Reading a nanobody interface, one candidate at a time

The target is a Sce7726 family protein from Xanthomonadales, or possibly one domain of it: MRELQIKQALAGHLAKEAEINQVSLIEELRLHGGEVRADLVLVEQMHCFEIKSEADSLARLINQGSRYGWVFDRVTLVMAPCHVARAMELLPPWWGAMVVDSQTGTFRRLREAGLNVRHKATSLASILNREEALEVLRREGLIKGWRSKSLYLIQQHIVQTFELDEIREHIRAALLARAGSVSSLH

The starting binder is a nanobody (VHH): QVQLQESGGGLVQAGGSLRLSCAASGILENVVAMAWYRQTPGKQRERIAIIDVGGYTGYVDSVKGRFTISRDDAKNTMYLQMNSLIPEDTAVYYCNLQRFANGVLRAFWGRGTQVTVSS

Predicted structure:
């Protein structure tokens, strides 16, 4: 199976696991000015799923992992069977692991993702577009004087003003809003 | 734009069967899953069955063994076979389709079809 087929099957798998709750999924979420893209993000858990198809190399996995660890609460590698032995040697212990059956497109969980504790406030804030960053300030009653500032300055102000846990919740809320407008029930 | 049209609802006696259909049309690229929801007055809409793009299914406990979701990809149609119906199954049944659009999973809904199960 190619990466796109795995991603679509994984999205269906995640939707089924969330029997009661709607899932908010974003694909190809850009990080760090677009230098890195997260393949699939389950927003409610701030859970990034990285996909390695049979044709993919594990060479970039460590570098990608560091950048994901600055933003996400959980990271899971979803991989073709050929990668299992090598990947389990390379992965940080807190990463989850899943294997895709290439014939059926079903998934088997090898290890649950643990909770990450290495977030960076600047990396989190950089996810926000201008409208989202201003909305953070508006909701906190701090928007006065900031409507004309550059996105970079607004993001820096968020980093300087809020505690890390507050920033994490603002980012999660912004991404839920980005994803949620069409997936609501009537 | 996705359009979903339910059919097959109606009045049925307890113990009976119905088969619901949902025909999908429009932009059907990047479909992730289809599902059946139901809603009774005064309650939240509940997902009762889901089928993913690979054909794998999930059910809530209240319908397991009685209801079967299936899909005909050639017709872009999903079905819900409902057997051993009980009055508590009385609800409006909604078809739901989820696809990626502009990088985000989007949900699309049908108008709903009434199922009434009499004692």
């Amino acid at each position: 199976m190619r990466e796109l087929q795995i991603k679509q099957a994984l999205a269906g798998h995640l939707a089924k696991e969330a029997e009661i709750n709607q899932v908010s999924l974003i694909e190809e979420l850009r990080l760090h000015g677009g230098e890195v893209r997260a393949d699939l993000v389950l927003v409610e858990q701030m859970h990034c799923f990285e996909i390695k198809s049979e044709a993919d190399s594990l060479a970039r996995l460590i570098n990608q992992g560091s950048r994901y660890g600055w933003v996400f609460d959980r990271v899971t590698l979803v991989m073709a069977p050929c990668h299992v032995a090598r990947a389990m040697e390379l992965l940080p212990p807190w990463w989850g692991a899943m294997v895709v059956d290439s014939q059926t497109g079903t998934f088997r969980r090898l290890r649950e993702a643990g909770l990450n504790v290495r977030h960076k406030a600047t990396s989190l804030a950089s996810i926000l577009n201008r409208e989202e960053a201003l909305e953070v300030l508006r909701r906190e009653g701090l928007i006065k004087g900031w409507r004309s500032k550059s996105l970079y300055l607004i993001q820096q102000h968020i980093v300087q003003t809020f505690e890390l846990d507050e920033i994490r919740e603002h980012i999660r809320a912004a991404l839920l809003a980005r994803a949620g407008s069409v997936s609501s029930l009537h | 734009q996705v359009q979903l049209q339910e059919s097959g609802g109606g009045l049925v006696q307890a113990g009976g069967s119905l088969r619901l259909s949902c025909a999908a049309s429009g932009i059907l690229e990047n479909v992730v899953a289809m599902a059946w929801y139901r809603q009774t007055p005064g309650k939240q809409r509940e997902r009762i069955a889901i089928i993913d793009v690979g054909g794998y299914t999930g059910y809530v406990d209240s319908v397991k063994g009685r209801f079967t979701i299936s899909r005909d990809d050639a017709k872009n149609t999903m079905y819900l076979q409902m057997n051993s119906l009980i009055p508590e199954d009385t609800a409006v049944y909604y078809c739901n389709l989820q696809r990626f659009a502009n990088g985000v999973l989007r949900a699309f809904w049908g108008r709903g079809t009434q199922v009434t199960v009499s004692s």

The site includes the target's helix around Gln8 to Lys16, strand residues Leu25 to Glu28 and Leu40, a patch from Thr104 to Thr106, and the C-terminal stretch from Arg178 to His186. The nanobody meets it with its three binding loops (CDR1, CDR2 and CDR3) and part of its framework. Residues are numbered sequentially along each chain, without an antibody numbering scheme. All structures and binding effects here are predicted by computation, and none is measured. Each candidate is made from, and compared with, the best design so far, called the current lead.

1. What does N30Y, in the binder's CDR1, do to the starting design? Result: the candidate ranks far lower. Asn30 donates or accepts a hydrogen bond with target Gln8, whereas with tyrosine the complex has no reliable predicted arrangement. A large, rigid ring may be hard to fit where a short amide sits, though there are no new contacts to check this against. The starting design remains the current lead.

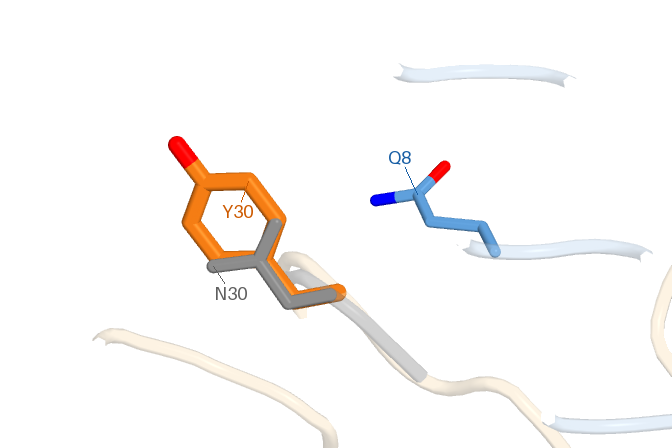
N30Y near target Gln8, with the variant laid onto the earlier design's pose, the old side chain in gray, the new one in orange and target residues in blue. Throughout, dashed lines are the polar contacts of just the one model drawn; the text goes by what most predictions agree on, which may be fewer bonds.

2. How does G58A, in CDR2, fare? Result: predicted binding is greatly improved. Binder Gly58 has no stable contact with the target, and alanine only grazes target Lys16. So light a touch hardly explains so large a gain. Alanine also allows fewer backbone shapes than glycine, so it may steady this part of CDR2. The candidate becomes the current lead, carrying Ala58 forward.

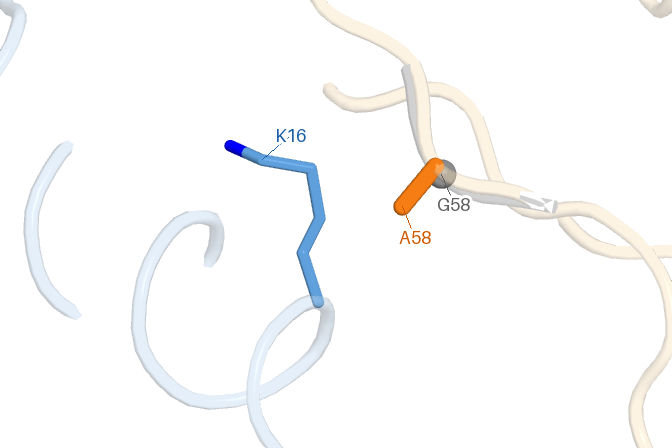
G58A beside target Lys16.

3. What comes of L105I, in CDR3? Result: it ranks far below the current lead. Binder Leu105 forms a main-chain hydrogen bond with target Leu25 and rests against that residue, but the isoleucine version yields no dependable binding arrangement. The two side chains are isomers, which points to shape. Isoleucine branches right beside the backbone, where it could crowd the close approach of the two chains. Leu105 stays.

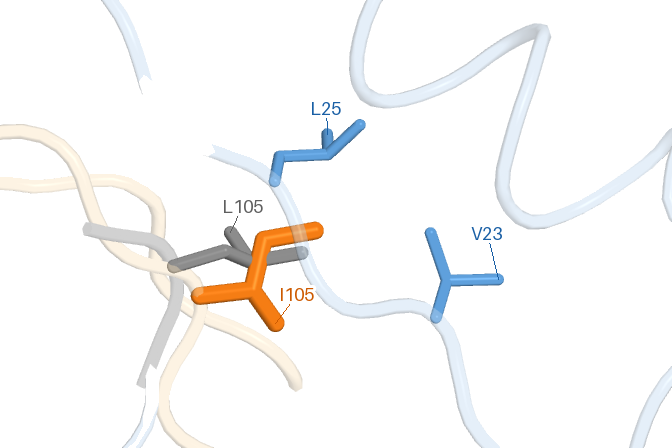
L105I with target Val23 and Leu25.

4. And what of L105F at the same position? Result: predicted binding is sharply reduced. Where binder Leu105 pairs with and leans on target Leu25, phenylalanine leaves the nanobody without a trustworthy placement. Its broad ring plausibly needs more room than this spot offers, so being hydrophobic is not sufficient. The current lead is kept.

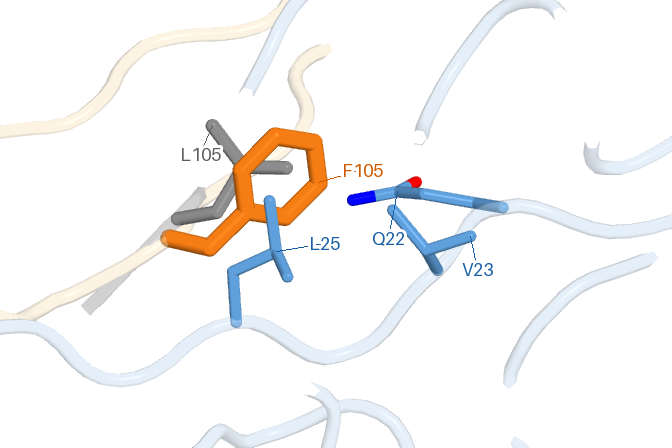
L105F near target Gln22, Val23 and Leu25, with the variant laid onto the earlier design's pose.

5. Where does F100I, also in CDR3, place? Result: far lower than the current lead. Binder Phe100 lies against target Ala11, Leu25, Glu27 and Leu40, spanning helix and strands. With isoleucine, no convincing complex is predicted. A shorter, branched side chain probably cannot cover the surface that the flat ring does. Phe100 is retained.

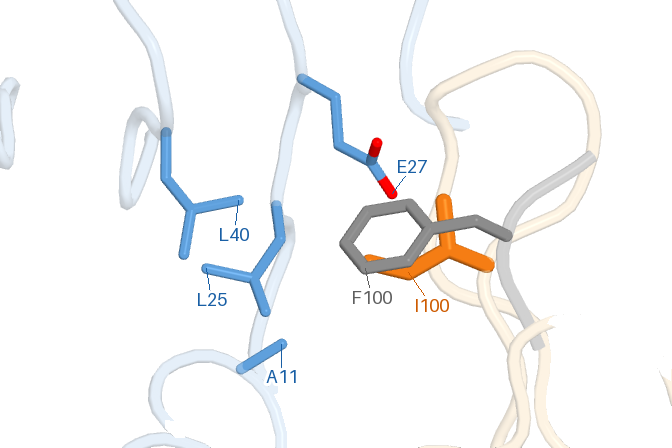
F100I among target Ala11, Leu25, Glu27 and Leu40.

6. What is the effect of G103N, in CDR3? Result: the candidate ranks higher. Binder Gly103 already has a main-chain hydrogen bond with target Glu27. Asparagine keeps it and adds side-chain packing on the same residue, while binder Arg106 comes to rest on target Val182. The likely benefit is extra contact that leaves the backbone pairing intact. Asn103 joins Ala58 in the new current lead.

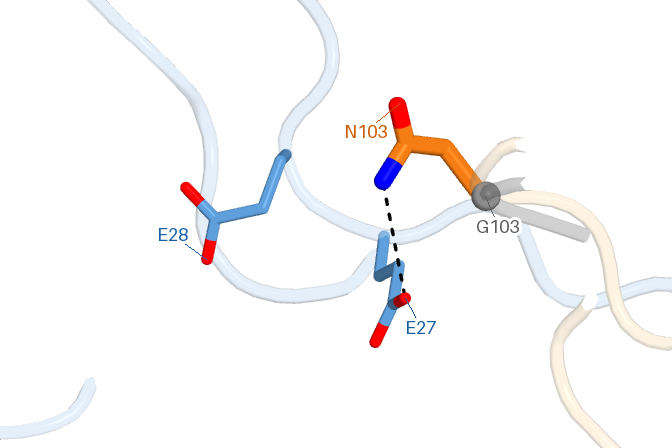
G103N next to target Glu27 and Glu28.

7. How does Y56N, in CDR2, compare? Result: predicted binding is essentially unchanged. Binder Tyr56 packs against target Lys16 and Thr106 and hydrogen-bonds to the backbone of target Thr104. Asparagine preserves the hydrogen bond but gives up the packing, and binder Asp52 also stops packing on Lys16. The ring's contacts therefore seem dispensable in this setting. With nothing gained, the current lead keeps Tyr56.

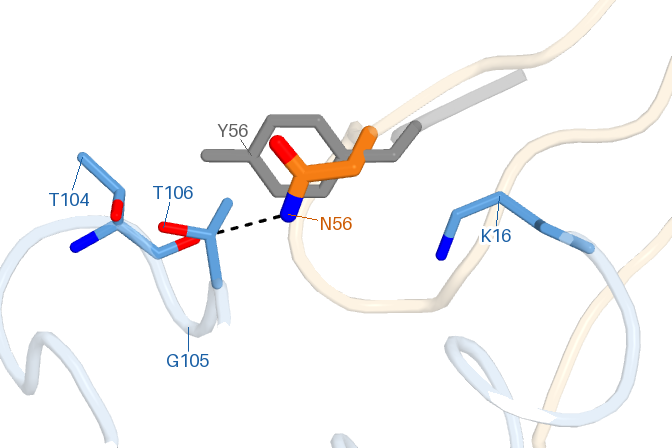
Y56N with target Lys16, Thr104, Gly105 and Thr106.

8. What happens when N30Q in CDR1, Y56K in CDR2, and F100W and R106K in CDR3 come together? Result: the combination ranks lower. Binder Trp100 keeps the contacts of phenylalanine, reaches target Ile26 and hydrogen-bonds to target Gln8. Binder Gln30 brushes Gln8, as Asn30 now does, and also target Glu27. Binder Lys56 still packs on target Lys16 and Thr106, but loses the bond to Thr104 and puts a positive charge near another. Binder Lys106 has no lasting contact, where arginine bonds to the backbone of target Ala179 and packs on Val182. No single change can be blamed, but the added tryptophan contacts do not rescue the set, and none of it is carried forward.

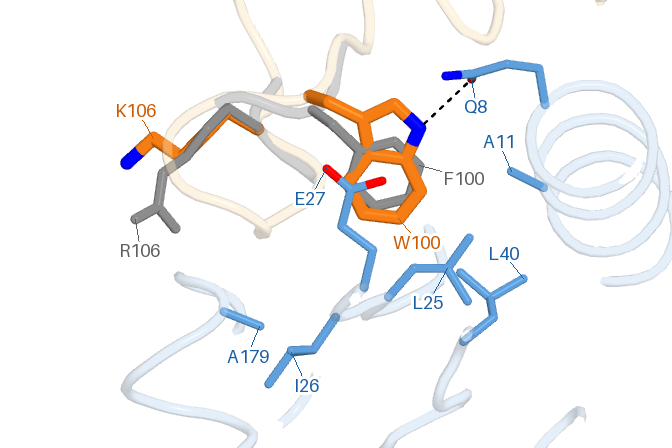
F100W and R106K with target Gln8, Ala11, Leu25, Ile26, Glu27, Leu40 and Ala179.

9. What about V32I in CDR1, D52T and Y56H in CDR2, and V104I in CDR3? Result: predicted binding is improved. Binder Ile32 extends valine's contact with target Ala11 to Gly12, and binder Ile104 extends valine's contact with target Ala179 to Arg178. Binder His56 reproduces tyrosine's packing on target Lys16 and Thr106 and its bond to the Thr104 backbone. Binder Thr52 stays against target Gly12 and Lys16, but loses the salt bridge that aspartate makes with Lys16. Slightly fuller packing may drive the gain, and the salt bridge appears not to be essential, but the credit belongs to the group. All four changes enter the current lead.

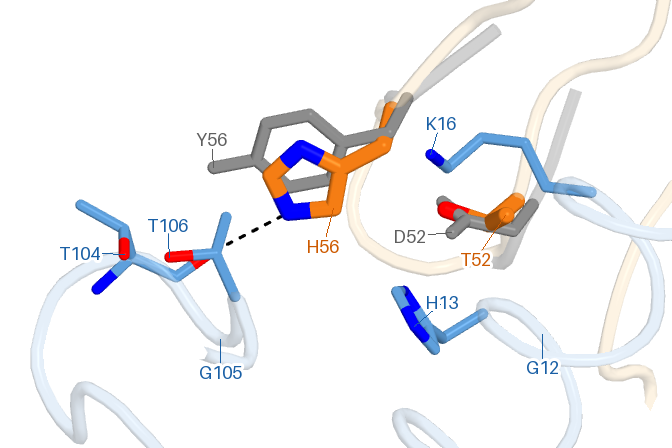
Y56H and D52T with target Gly12, His13, Lys16 and Thr104 to Thr106.

10. Does R106L, in CDR3, alter the ranking? Result: it ranks about level with the current lead. Arginine and leucine at this binder position both lie against target Val182. That contact can be made with carbon atoms alone, so arginine's charge seems to contribute little. Arg106 remains in place.

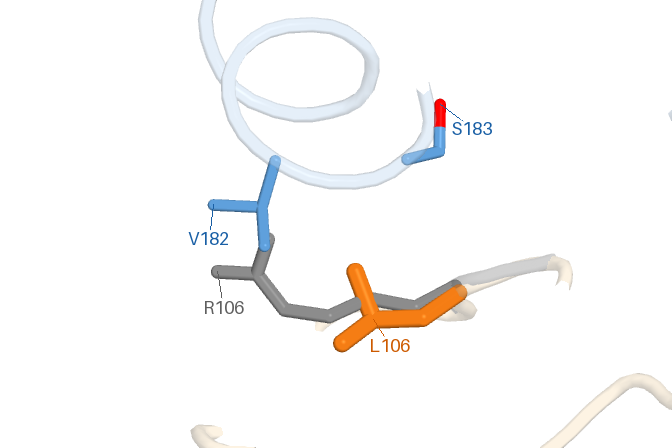
R106L beside target Val182 and Ser183.

11. How does the design respond to L105S, in CDR3? Result: predicted binding is about the same. Binder Ser105 keeps leucine's main-chain bond and packing with target Leu25, and its hydroxyl adds a hydrogen bond to that residue's backbone. Set beside isoleucine and phenylalanine, which were tried in an earlier lead, this suggests that leaving room for the backbone pairing matters more than hydrophobic bulk. The current lead stays with Leu105.

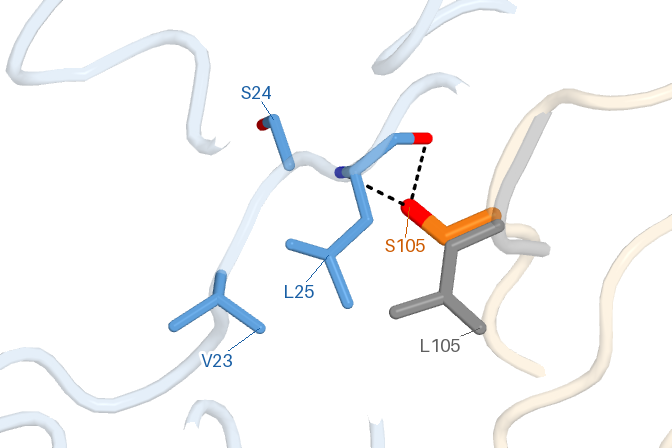
L105S with target Val23, Ser24 and Leu25.

12. What follows from N30M, in CDR1? Result: the ranking hardly moves. In the current lead, binder Asn30 only skims target Gln8, while methionine packs against both Gln8 and target Leu4. The extra contact brings no clear predicted benefit. Methionine's flexible chain may settle where a rigid tyrosine could not, although the surrounding design has changed since that candidate. Asn30 is kept.

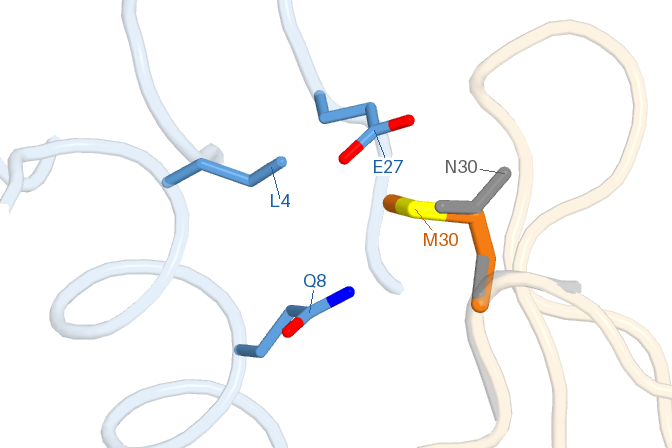
N30M near target Leu4, Gln8 and Glu27.

13. How does F100E, in CDR3, turn out? Result: predicted binding is greatly reduced. The binder's ring against target Ala11, Leu25, Glu27 and Leu40 is gone, and no credible complex emerges. Glutamate would bring a negative charge into a largely nonpolar patch next to Glu27, itself negative. Since uncharged isoleucine also fares badly, losing the ring may be damaging enough on its own. The current lead stands.

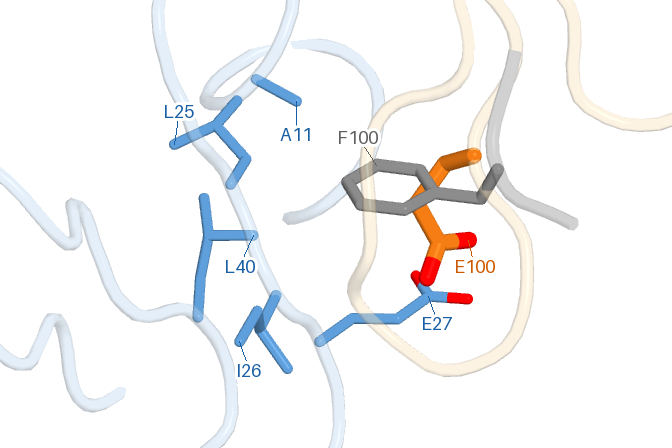
F100E among target Ala11, Leu25, Ile26, Glu27 and Leu40, with the variant laid onto the earlier design's pose.

14. What do I32V in CDR1, I50M in CDR2, and F100M and N103P in CDR3 do as a set? Result: the candidate ranks far lower. Binder Met100 still touches target Ala11 and Glu27 but no longer Leu25 or Leu40. Binder Val32 keeps Ala11 and gives up target Gly12, while binder Met50 matches isoleucine on target Ala15 and Lys16. Binder Pro103 holds the main-chain bond to Glu27 without asparagine's packing. Elsewhere, binder Asn102 gains hydrogen bonds and packing with Glu27, and binder Ile104 lets go of target Arg178. The thinner coverage at position 100 is a reasonable suspect, though it is not isolated here. All four changes are dropped.

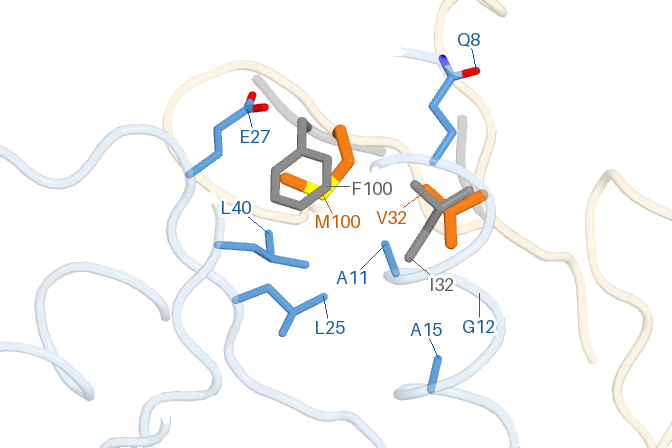
F100M and I32V with target Gln8, Ala11, Gly12, Ala15, Leu25, Glu27 and Leu40.

15. What does R106K, in CDR3, do by itself? Result: predicted binding is effectively unchanged. Binder Arg106 rests on target Val182, whereas lysine merely brushes target Ala179. The Val182 contact thus looks optional. It also seems less likely that this change caused the drop in candidate 8, though that was built on a different lead. Arg106 stays.

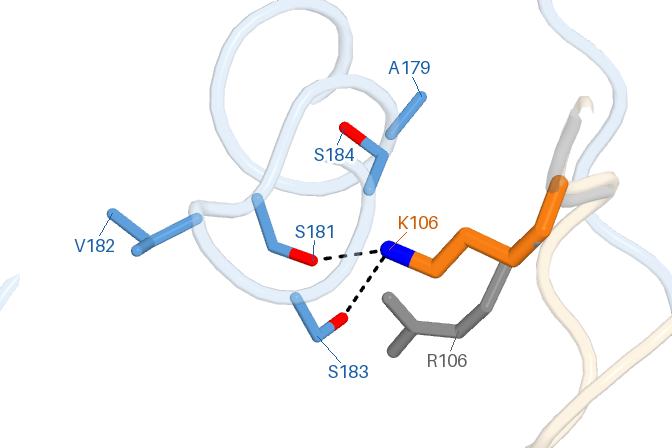
R106K with target Ala179 and Ser181 to Ser184.

16. Where does A58L in CDR2, joined by L105F, A107S and F108Y in CDR3, leave the design? Result: it falls far below the current lead. Beforehand, binder Ala58 packs on target Lys16, binder Leu105 pairs with target Leu25, binder Ala107 lightly touches target Gln22, Ser183 and Ser184, and binder Phe108 lies on target His186. Afterward, the nanobody cannot be placed with any confidence. L105F alone has the same effect in candidate 4 and may be enough to explain this, so little can be said of the other three. None is adopted.

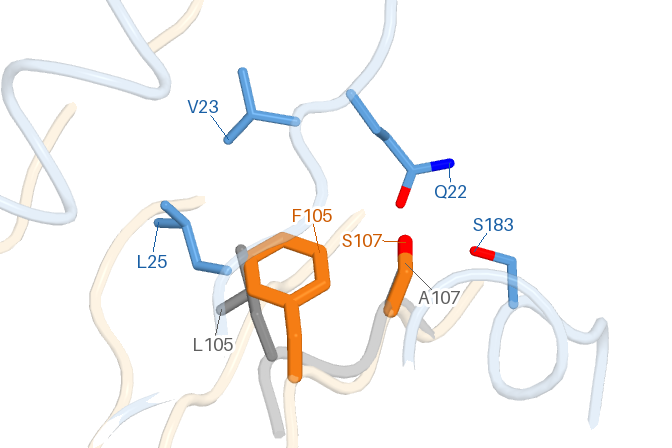
L105F and A107S near target Gln22, Val23, Leu25 and Ser183, with the variant laid onto the earlier design's pose.

17. What is the outcome of I50F, T57D and A58L in CDR2 with N103P in CDR3? Result: predicted binding is strongly reduced. Binder Phe50 keeps isoleucine's contacts with target Ala15 and Lys16, but its neighbors loosen. Binder Asp57 loses threonine's faint touch on Lys16, Leu58 only grazes it where alanine packs, and His56 stops packing on it. In the binder's framework, Tyr37 loses its hydrogen bond and packing with target Asn21. Binder Pro103 retains both the main-chain bond and the packing with target Glu27, and binder Ile104 gains target Ile26. Added bulk may unseat CDR2 from the helix, but proline could contribute too, and the causes cannot be separated. The current lead is unaltered.

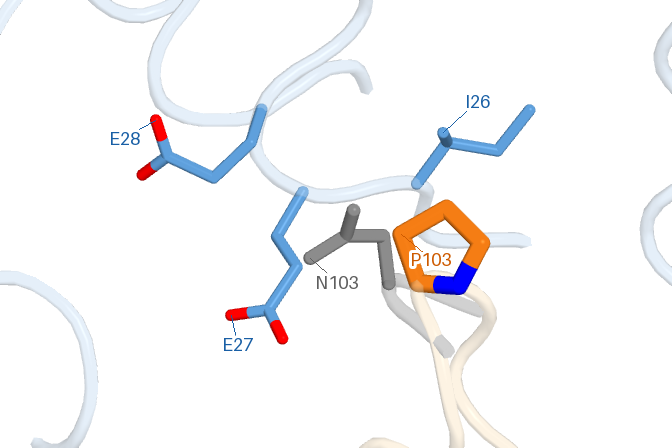
N103P beside target Ile26, Glu27 and Glu28.

18. How does R106H, in CDR3, rank? Result: about the same as the current lead. Histidine makes no persistent target contact, giving up binder Arg106's packing on target Val182 at no evident cost. Together with leucine and lysine, it suggests a tolerant position at the margin of the interface. The change is not taken up.

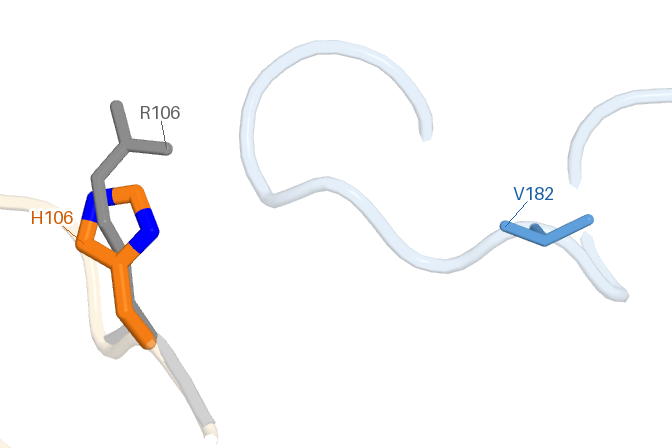
R106H near target Val182.

The best design overall is candidate 9, which carries V32I, D52T, Y56H, G58A, G103N and V104I. It ranks far higher than the starting design, and its interface is predicted with confidence.

Its sequence is: QVQLQESGGGLVQAGGSLRLSCAASGILENVIAMAWYRQTPGKQRERIAIITVGGHTAYVDSVKGRFTISRDDAKNTMYLQMNSLIPEDTAVYYCNLQRFANNILRAFWGRGTQVTVSS

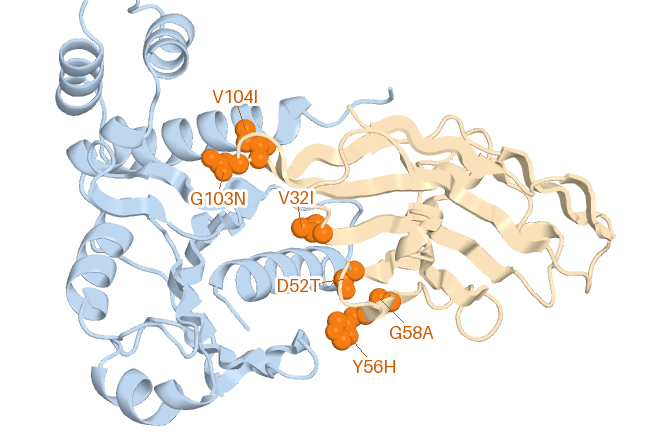
The whole final complex, with the target in pale blue, the binder in pale orange and the side chains that differ from the start as orange spheres.

What does this target want from a binder? The predictions favor a CDR3 that pairs its backbone with the target's strand, through binder position 103 to Glu27 and position 105 to Leu25. Asparagine is preferred to glycine at 103, and leucine or serine suits 105. They also favor phenylalanine at binder position 100, covering target Ala11, Leu25, Glu27 and Leu40.

Along the target's helix, the predictions favor modest side chains that fit closely around Ala11, Gly12, Ala15 and Lys16. Binder Ala58 has the clearest individual support. Ile32, Thr52 and His56 are supported as a group, together with Ile104 against target Arg178 and Ala179. Binder Ile50, framework residues Tyr37 and Arg47, and Phe108 and Trp109 at the target's tail complete the modelled interface, though none is tested alone. Binder position 106 accepts varied side chains, and position 56 can do without a ring.

The predictions disfavor isoleucine or glutamate at binder position 100, isoleucine or phenylalanine at 105, and tyrosine at 30. Methionine or tryptophan at 100, proline at 103 and bulkier residues at 50 and 58 appear only in combinations that rank lower, so they call for caution without being ruled out.